The target is a DUF3189 domain-containing protein from Clostridia.

Target sequence: MKVIYSCYWGSYLAVVAASLHLELIDVNKYNKNDILSLRLFNKISDMELGELFFIGIDDKKSEIYVMGSKNSGKILEKALKGVAEIYGFGKDSVMLIDLNPYYNILLLLGILLIKRLGLIKTGMKLVLKGIAKNYDKIIKKVQCVKAEPIYEGNKQEVNR

Starting minibinder sequence: PSPEEVAAMMLNRLLKSAVLIFPPEAAEGLKKAFAEVLPKAMEKFKDDKELGRLLQMVHEMNN

This is the structural model for those sequences.
Amino acid sequence: MKVIYSCYWGSYLAVVAASLHLELIDVNKYNKNDILSLRLFNKISDMELGELFFIGIDDKKSEIYVMGSKNSGKILEKALKGVAEIYGFGKDSVMLIDLNPYYNILLLLGILLIKRLGLIKTGMKLVLKGIAKNYDKIIKKVQCVKAEPIYEGNKQEVNR
Amino acid sequence: PSPEEVAAMMLNRLLKSAVLIFPPEAAEGLKKAFAEVLPKAMEKFKDDKELGRLLQMVHEMNN
């Protein structure tokens, strides 16, 4: 199983979600210093949007990736599932989890300060506050992903 | 670049990443895998107006 967490830039929400999935950061308590220490956090450039970055393998042997997709997550997912089918895998061998709904005004403003104005210190404070505001929602989304029958490797068939 | 051109650039990078993550291949195998997968994806999605258009743009970027 391959799980891709995606968001507009890839290097904020998607990195946090993938790290929560792999338990690289505390799933129970927000800690901004743990997030700042993540390898890819704030490190994916616009020239790398669409590229899959491997983060790790979870306890169910699923491979976890991140990707920056802007607003094109659905069409990129369709293409990726098509490639899986071309290689003889089922289209359910990959999942794309779009985290764009978890942006908020603080997170967006912080990212724009970093990327457009070069105000790294101030922008990062806002990014971390924005992530903290939605942290519990992101955790719940990751838990829902891990509860999906496809992720657990079980096929859901209705026995009749 | 236009929003469509940006989407095509992301799709190009995604397809090149995807051939790495499905089969483990030597470097020459990776180049061949992309060259094989792109025409198959174009045929698979020929009737999908948006994805078919983006795949055509990816084809033009690589030829």
């Amino acid at each position: 199983m391959k799980v891709i967490y995606s968001c507009y830039w890839g290097s904020y929400l998607a990195v946090v979600a993938a790290s929560l999935h792999l338990e690289l950061i505390d799933v129970n308590k927000y800690n901004k210093n743990d997030i700042l220490s993540l390898r890819l956090f704030n490190k994916i450039s616009d020239m790398e949007l669409g590229e899959l970055f491997f983060i790790g393998i979870d306890d169910k042997k699923s491979e976890i990736y991140v990707m920056g997709s802007k607003n094109s997550g659905k069409i990129l997912e369709k293409a990726l599932k098509g490639v899986a089918e071309i290689y003889g895998f089922g289209k359910d061998s990959v999942m794309l989890i779009d985290l764009n709904p978890y942006y908020n005004i603080l997170l967006l403003l912080g990212i724009l300060l970093i990327k457009r104005l070069g105000l790294i210190k101030t922008g990062m404070k806002l990014v971390l506050k924005g992530i903290a505001k939605n942290y519990d929602k992101i955790i719940k989304k990751v838990q829902c992903v891990k509860a999906e029958p496809i992720y657990e490797g079980n096929k859901q068939e209705v026995n009749r | 670049p236009s929003p469509e051109e940006v989407a095509a650039m992301m799709l190009n990078r995604l397809l090149k990443s995807a051939v790495l993550i499905f089969p483990p291949e030597a470097a020459e195998g990776l180049k061949k895998a992309f060259a094989e997968v792109l025409p198959k994806a174009m045929e698979k999605f020929k009737d999908d107006k948006e994805l078919g258009r983006l795949l055509q743009m990816v084809h033009e970027m690589n030829n």

Every structure and effect described here comes from computational prediction, not from measurement.

## Variant 1: Arg13 and Ala18

What follows from changing arginine 13 to tyrosine and alanine 18 to glutamate in the binder's first helix?

Result: Computed binding goes down sharply, and the starting design remains the running best. Arg13 originally hydrogen-bonds to the backbone of target Met47 and Leu49, while Ala18 grazes target Leu80 and Val83. The variant cannot be placed reliably. Lost hydrogen bonds or a charge beside hydrophobic residues could each be responsible.

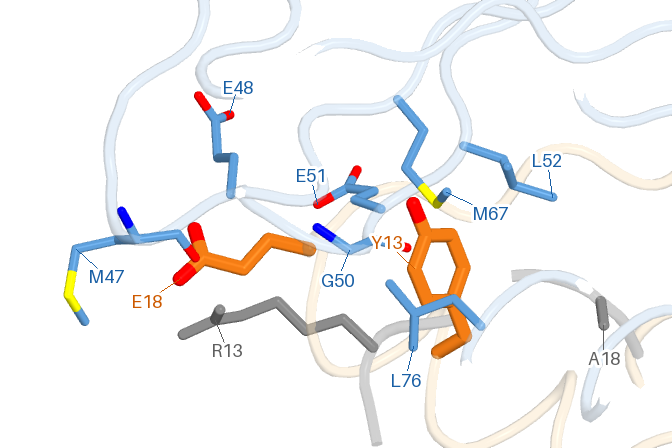
Arginine 13 to tyrosine and alanine 18 to glutamate, overlaid on the earlier pose, with old side chains gray, new ones orange and target residues, including Met47, Glu48 and Leu52, blue. The close-ups each come from a single predicted structure, whose polar contacts are dashed; a bond that most other predictions lack is treated as absent in the text.

## Variant 2: Asp48

How does the binder respond to changing aspartate 48 to glutamate, in the loop before its third helix?

Result: Computed binding holds steady, so Asp48 stays. Both acids form a salt bridge with target Lys78. The longer glutamate also packs against that lysine, without evident benefit.

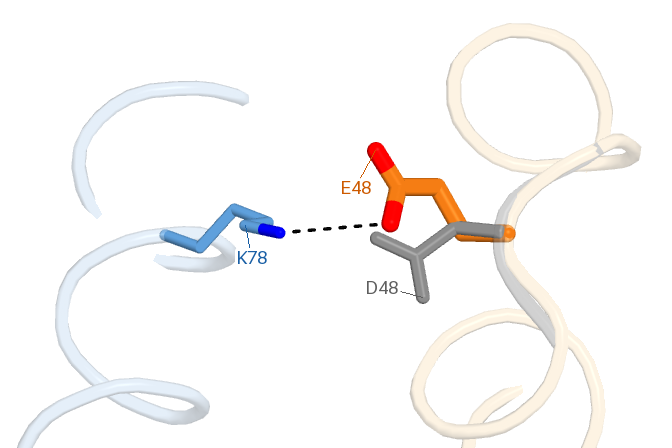
Aspartate 48 to glutamate, beside target Lys78.

## Variant 3: Val19 and Ala41

What is the effect of valine 19 to isoleucine in the binder's first helix, together with alanine 41 to serine in its second?

Result: The pair is computed to be neutral and is not kept. Val19 rests against target Tyr87, which isoleucine only brushes. Ser41, like the alanine, has little contact with the target, and binder Val37 loses its packing on target Val83 and Ile86.

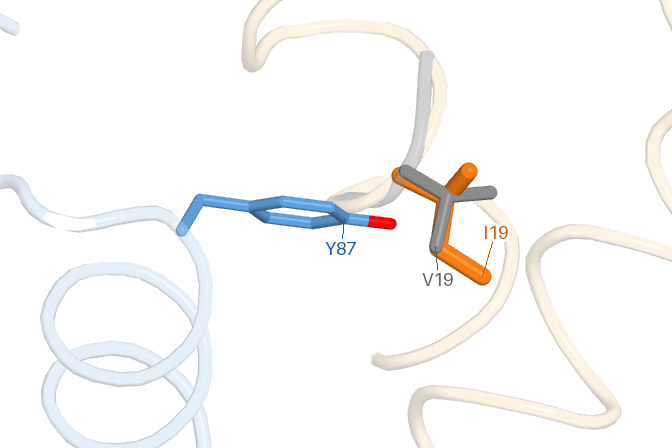
Valine 19 to isoleucine, near target Tyr87.

## Variant 4: Ala41

What does changing alanine 41 to glutamate do in the binder's second helix?

Result: Computed binding is essentially unchanged, and alanine is retained. Glutamate packs against target Ile86, which alanine hardly reaches. Other contacts shift in ways that may cancel: binder Ala26, Leu30 and Phe45 gain packing, while binder Val6 and Phe22 lose some.

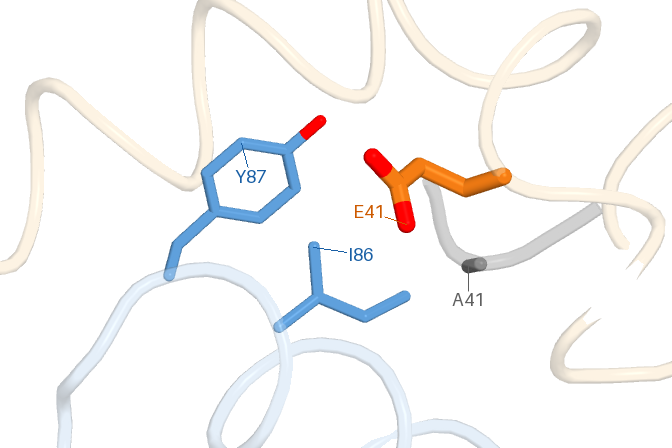
Alanine 41 to glutamate near target Ile86 and Tyr87, with the old binder overlaid on the new pose.

## Variant 5: Leu14

How does leucine 14 to methionine fare in the binder's first helix?

Result: The substitution is computed to be neutral, leaving the running best as it is. Methionine preserves the backbone hydrogen bond with target Gly50 and the packing against Leu52, Leu76 and Leu80, and also reaches target Met67 and Ala79. This hydrophobic patch seems adequately filled by either side chain.

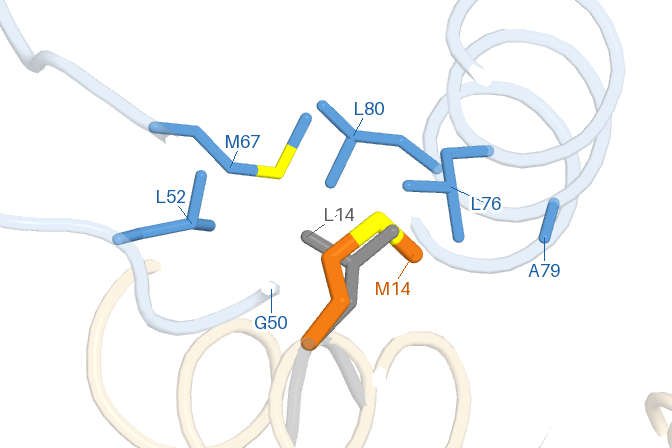
Leucine 14 to methionine, among target Gly50, Leu52, Met67, Leu76, Ala79 and Leu80.

## Variant 6: Leu11 and Leu51

What happens with leucine 11 to valine in the binder's first helix and leucine 51 to aspartate in its third?

Result: The pair is computed to be strongly unfavorable and is dropped. In the running best, Leu11 touches target Leu76, and Leu51 lies against target Ile75, Lys78 and Ala79. No dependable pose emerges for the variant. Burying aspartate's charge is plausibly costly, but the shorter valine may also contribute.

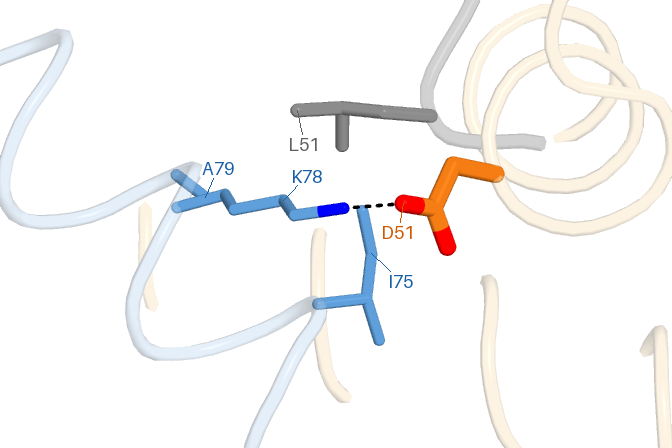
Leucine 51 to aspartate, with target Ile75, Lys78 and Ala79.

## Variant 7: Leu14

What comes of changing leucine 14 to arginine in the binder's first helix?

Result: Computed binding goes down steeply, so Leu14 stays. The variant's placement is too uncertain to assign contacts. Leucine sits among target Leu52, Leu76 and Leu80, which offer no partner for a charge. Since methionine is tolerated, the position probably needs hydrophobic character more than leucine's exact shape.

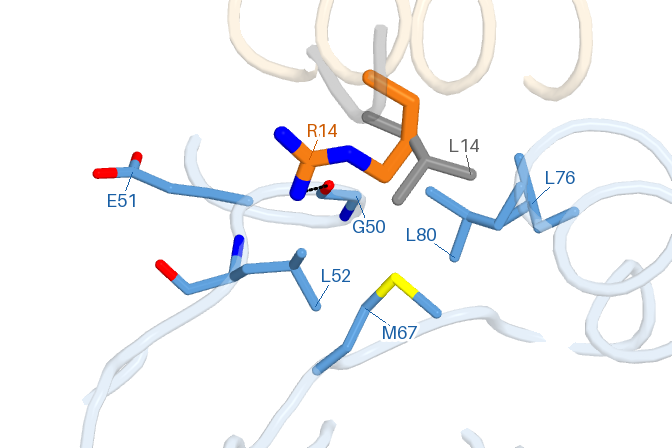
Leucine 14 to arginine, with target residues including Leu52, Met67, Leu76 and Leu80.

## Variant 8: Leu11

How does the binder's first helix take leucine 11 to phenylalanine?

Result: This substitution is computed to be unfavorable and is not adopted. Leucine packs against target Leu76, whereas the phenylalanine variant has no trustworthy pose. Both side chains are hydrophobic, so the bulk or rigidity of the ring may be the difficulty.

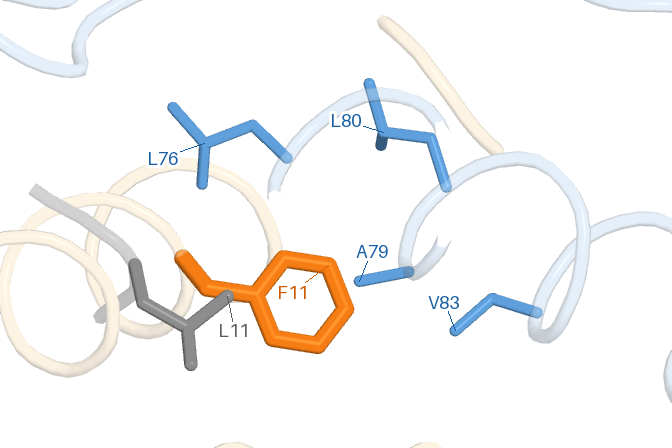
Leucine 11 to phenylalanine, with target Leu76, Ala79, Leu80 and Val83.

## Variant 9: Lys40

What is the outcome of lysine 40 to arginine in the binder's second helix?

Result: Computed binding goes up sharply, making this the running best. Both residues pack against target Ile86, and binder Val37 loses its own contact with that residue. Arginine keeps the positive charge and offers a broader end group with more hydrogen-bond donors, but the contacts do not explain so large a gain.

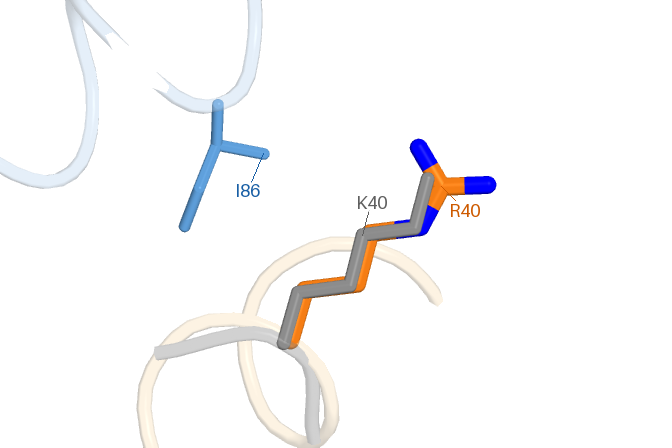
Lysine 40 to arginine, beside target Ile86.

## Variant 10: Ser17 and Ala18

What do serine 17 to valine and alanine 18 to leucine do together in the binder's first helix?

Result: They are computed to be highly unfavorable, and neither is kept. Valine touches target Glu51 and Leu52 but lacks serine's hydrogen bond to the Leu52 backbone. Leu18 packs against target Leu80 and Val83, which alanine only skims, while binder Leu14 loses contact with Leu80. Either the missing hydroxyl or crowding by the new leucine could account for the decline.

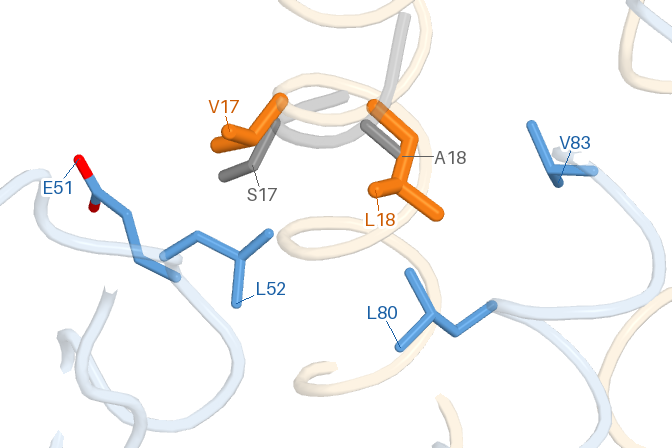
Serine 17 to valine and alanine 18 to leucine, with target Glu51, Leu52, Leu80 and Val83.

## Variant 11: Met10

What follows from methionine 10 to isoleucine in the binder's first helix?

Result: Computed binding goes down a long way, and Met10 is retained. Methionine lies against target loop residues Leu49, Gly50, Ser69 and Lys70. Isoleucine gives up Gly50 and picks up target Leu76. That exchange is modest for such a loss, though a flexible, unbranched chain may fit between these loops better.

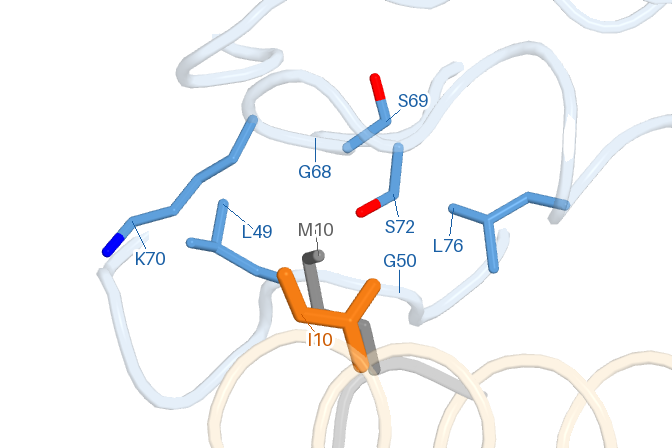
Methionine 10 to isoleucine, with target residues including Leu49, Gly50, Ser69, Lys70 and Leu76.

## Variant 12: Lys32 and Ala33

How do lysine 32 to tyrosine and alanine 33 to serine fare in the loop after the binder's first helix?

Result: Computed binding goes up, and both substitutions enter the running best. Lys32 has no consistent target contact, whereas Tyr32 packs against target Ile86 and Tyr87 and hydrogen-bonds to Tyr87 through its backbone. Ser33 loses alanine's faint contact with that same target tyrosine. The contacts suggest a role for the new ring, but the two substitutions are not tested separately.

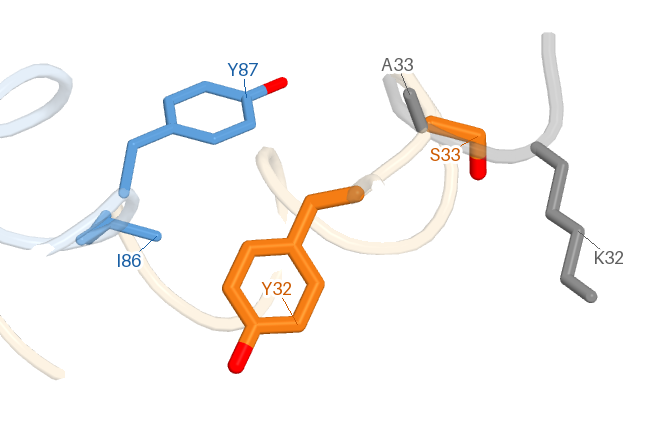
Lysine 32 to tyrosine and alanine 33 to serine near target Ile86 and Tyr87, with the old binder overlaid on the new pose.

## Variant 13: Pro23

What happens on changing proline 23 to lysine, late in the binder's first helix?

Result: The substitution is computed to be favorable and joins the running best. By this stage Pro23 makes no lasting target contact, while lysine lies against target Tyr87. Binder Glu25 gains a salt bridge with target Lys2, though it also nears the like-charged target Glu63. Binder Ala18 gains packing, Phe22 loses some, and Ile21 loses a backbone hydrogen bond. Removing proline's constraint may let this end of the helix settle differently.

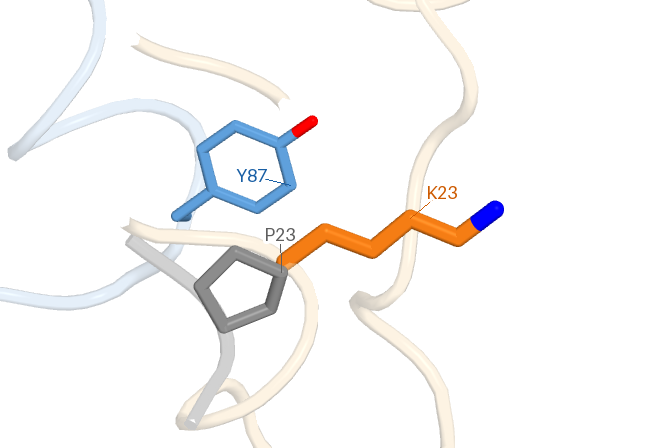
Proline 23 to lysine, beside target Tyr87.

## Variant 14: Arg13

What is the effect of arginine 13 to asparagine in the binder's first helix?

Result: Computed binding stays about level, so Arg13 remains. Asparagine keeps the hydrogen bonds to the backbone of target Met47 and Leu49, while trading packing on Met47 and Glu48 for Glu51. Binder Met9 and Phe22 also gain contacts. Donating hydrogen bonds appears to matter more here than carrying a positive charge.

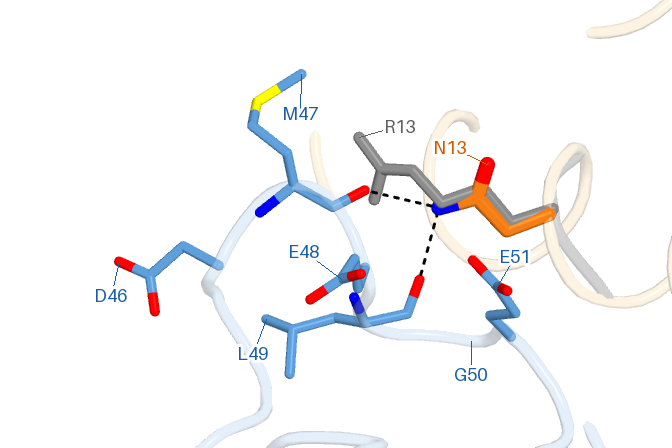
Arginine 13 to asparagine, along target residues Asp46 through Glu51.

## Variant 15: Asp48

What comes of aspartate 48 to asparagine in the loop before the binder's third helix?

Result: The change is computed to be neutral and is not carried forward. The uncharged amide loses the salt bridge with target Lys78 and scarcely meets that residue. With glutamate also making no difference, this ion pair probably contributes little.

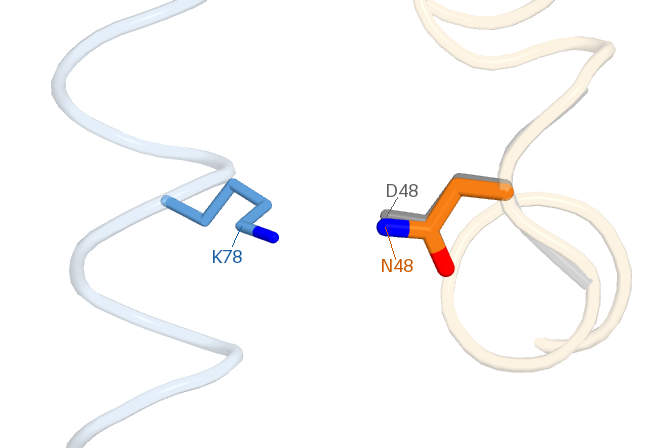
Aspartate 48 to asparagine, near target Lys78.

## Variant 16: Ala41

How does the binder's second helix take alanine 41 to proline?

Result: Computed binding goes down markedly, and alanine stays. Proline packs more fully against target Ile86, but binder Met10 loses contact with target Leu76, and binder Glu25 loses its salt bridge to target Lys2. Serine and glutamate are tolerated here, so a likely cause is helix distortion by proline, which lacks a backbone amide hydrogen.

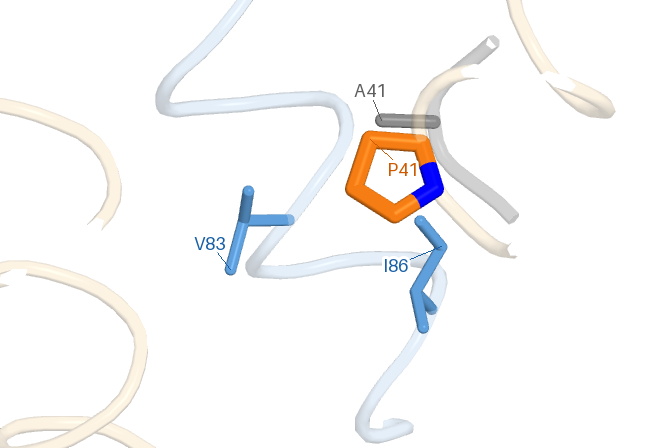
Alanine 41 to proline, with target Val83 and Ile86.

## Variant 17: Ser33

What does serine 33 to threonine do in the loop after the binder's first helix?

Result: Computed binding hardly moves, and Ser33 is kept. In this comparison both residues only graze target Tyr87, so the added methyl group seems to have little to engage.

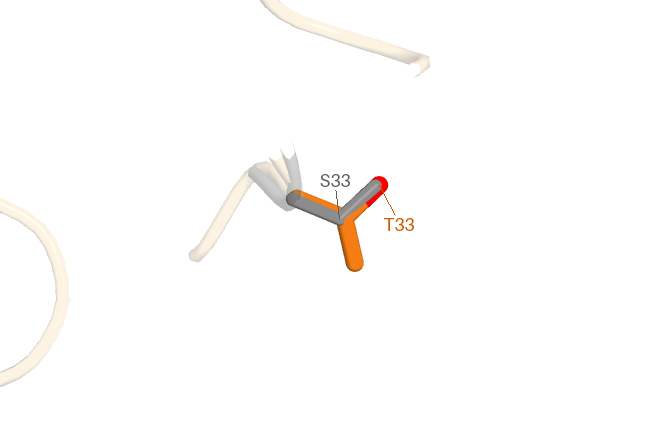
Serine 33 to threonine, with no target residue close enough to be drawn.

## Variant 18: Lys44

What is the outcome of lysine 44 to histidine in the binder's second helix?

Result: The substitution is computed to be neutral, so Lys44 stays. Lysine packs against target Gly82, Glu85 and Ile86 and forms a salt bridge with Glu85. Histidine loses the Ile86 contact and hydrogen-bonds to Glu85 instead, apparently an adequate replacement.

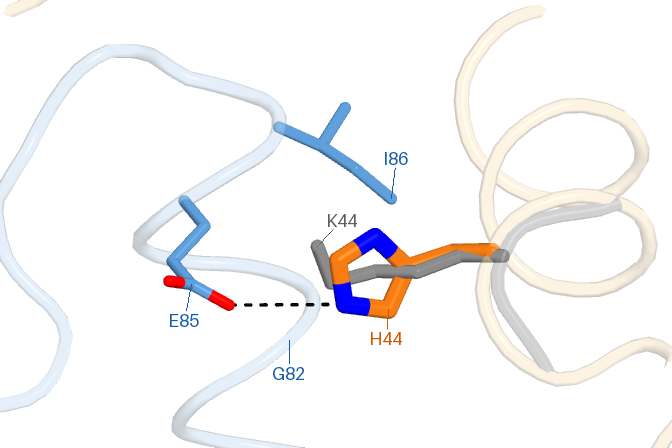
Lysine 44 to histidine, with target Gly82, Glu85 and Ile86.

## The final design

The overall best is variant 13, whose computed binding is far above that of the starting design. It carries lysine 40 to arginine, lysine 32 to tyrosine, alanine 33 to serine and proline 23 to lysine.

Final sequence: PSPEEVAAMMLNRLLKSAVLIFKPEAAEGLKYSFAEVLPRAMEKFKDDKELGRLLQMVHEMNN

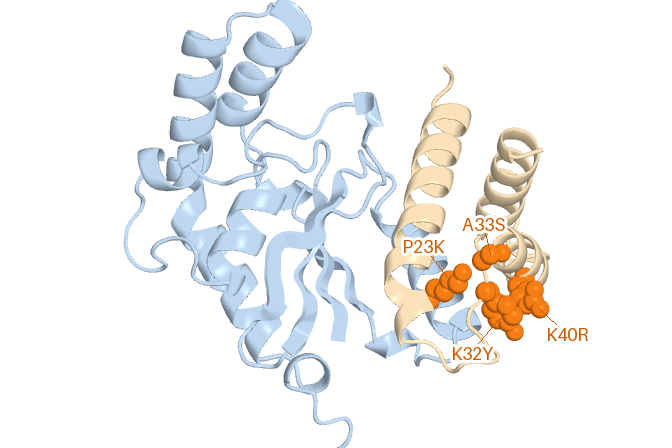
The whole final complex, with the target pale blue, the binder pale orange and side chains that differ from the start as orange spheres.

## What this target wants from a binder

The predictions favor a hydrophobic face of well-fitted side chains. On the binder's first helix, this means methionine at position 10 between the target's loops, leucine at 11 against target Leu76, and leucine or methionine at 14 among target Leu52, Leu76 and Leu80. Binder Leu51 extends the face toward target Ile75 and Ala79, although its contribution is not isolated.

Beside this face, they favor hydrogen-bond donors for the target's backbone: arginine or asparagine at binder position 13, and probably serine at 17. The computed gains cluster around target Ile86 and Tyr87, with binder Arg40, Lys23, and Tyr32 paired with Ser33. The salt bridges from binder positions 44 and 48 appear dispensable when changed singly.

The predictions disfavor arginine at binder position 14, isoleucine at 10, phenylalanine at 11 and proline at 41. Larger residues at 18, tyrosine at 13, valine at 17 and aspartate at 51 also merit caution, though each is seen only alongside another substitution.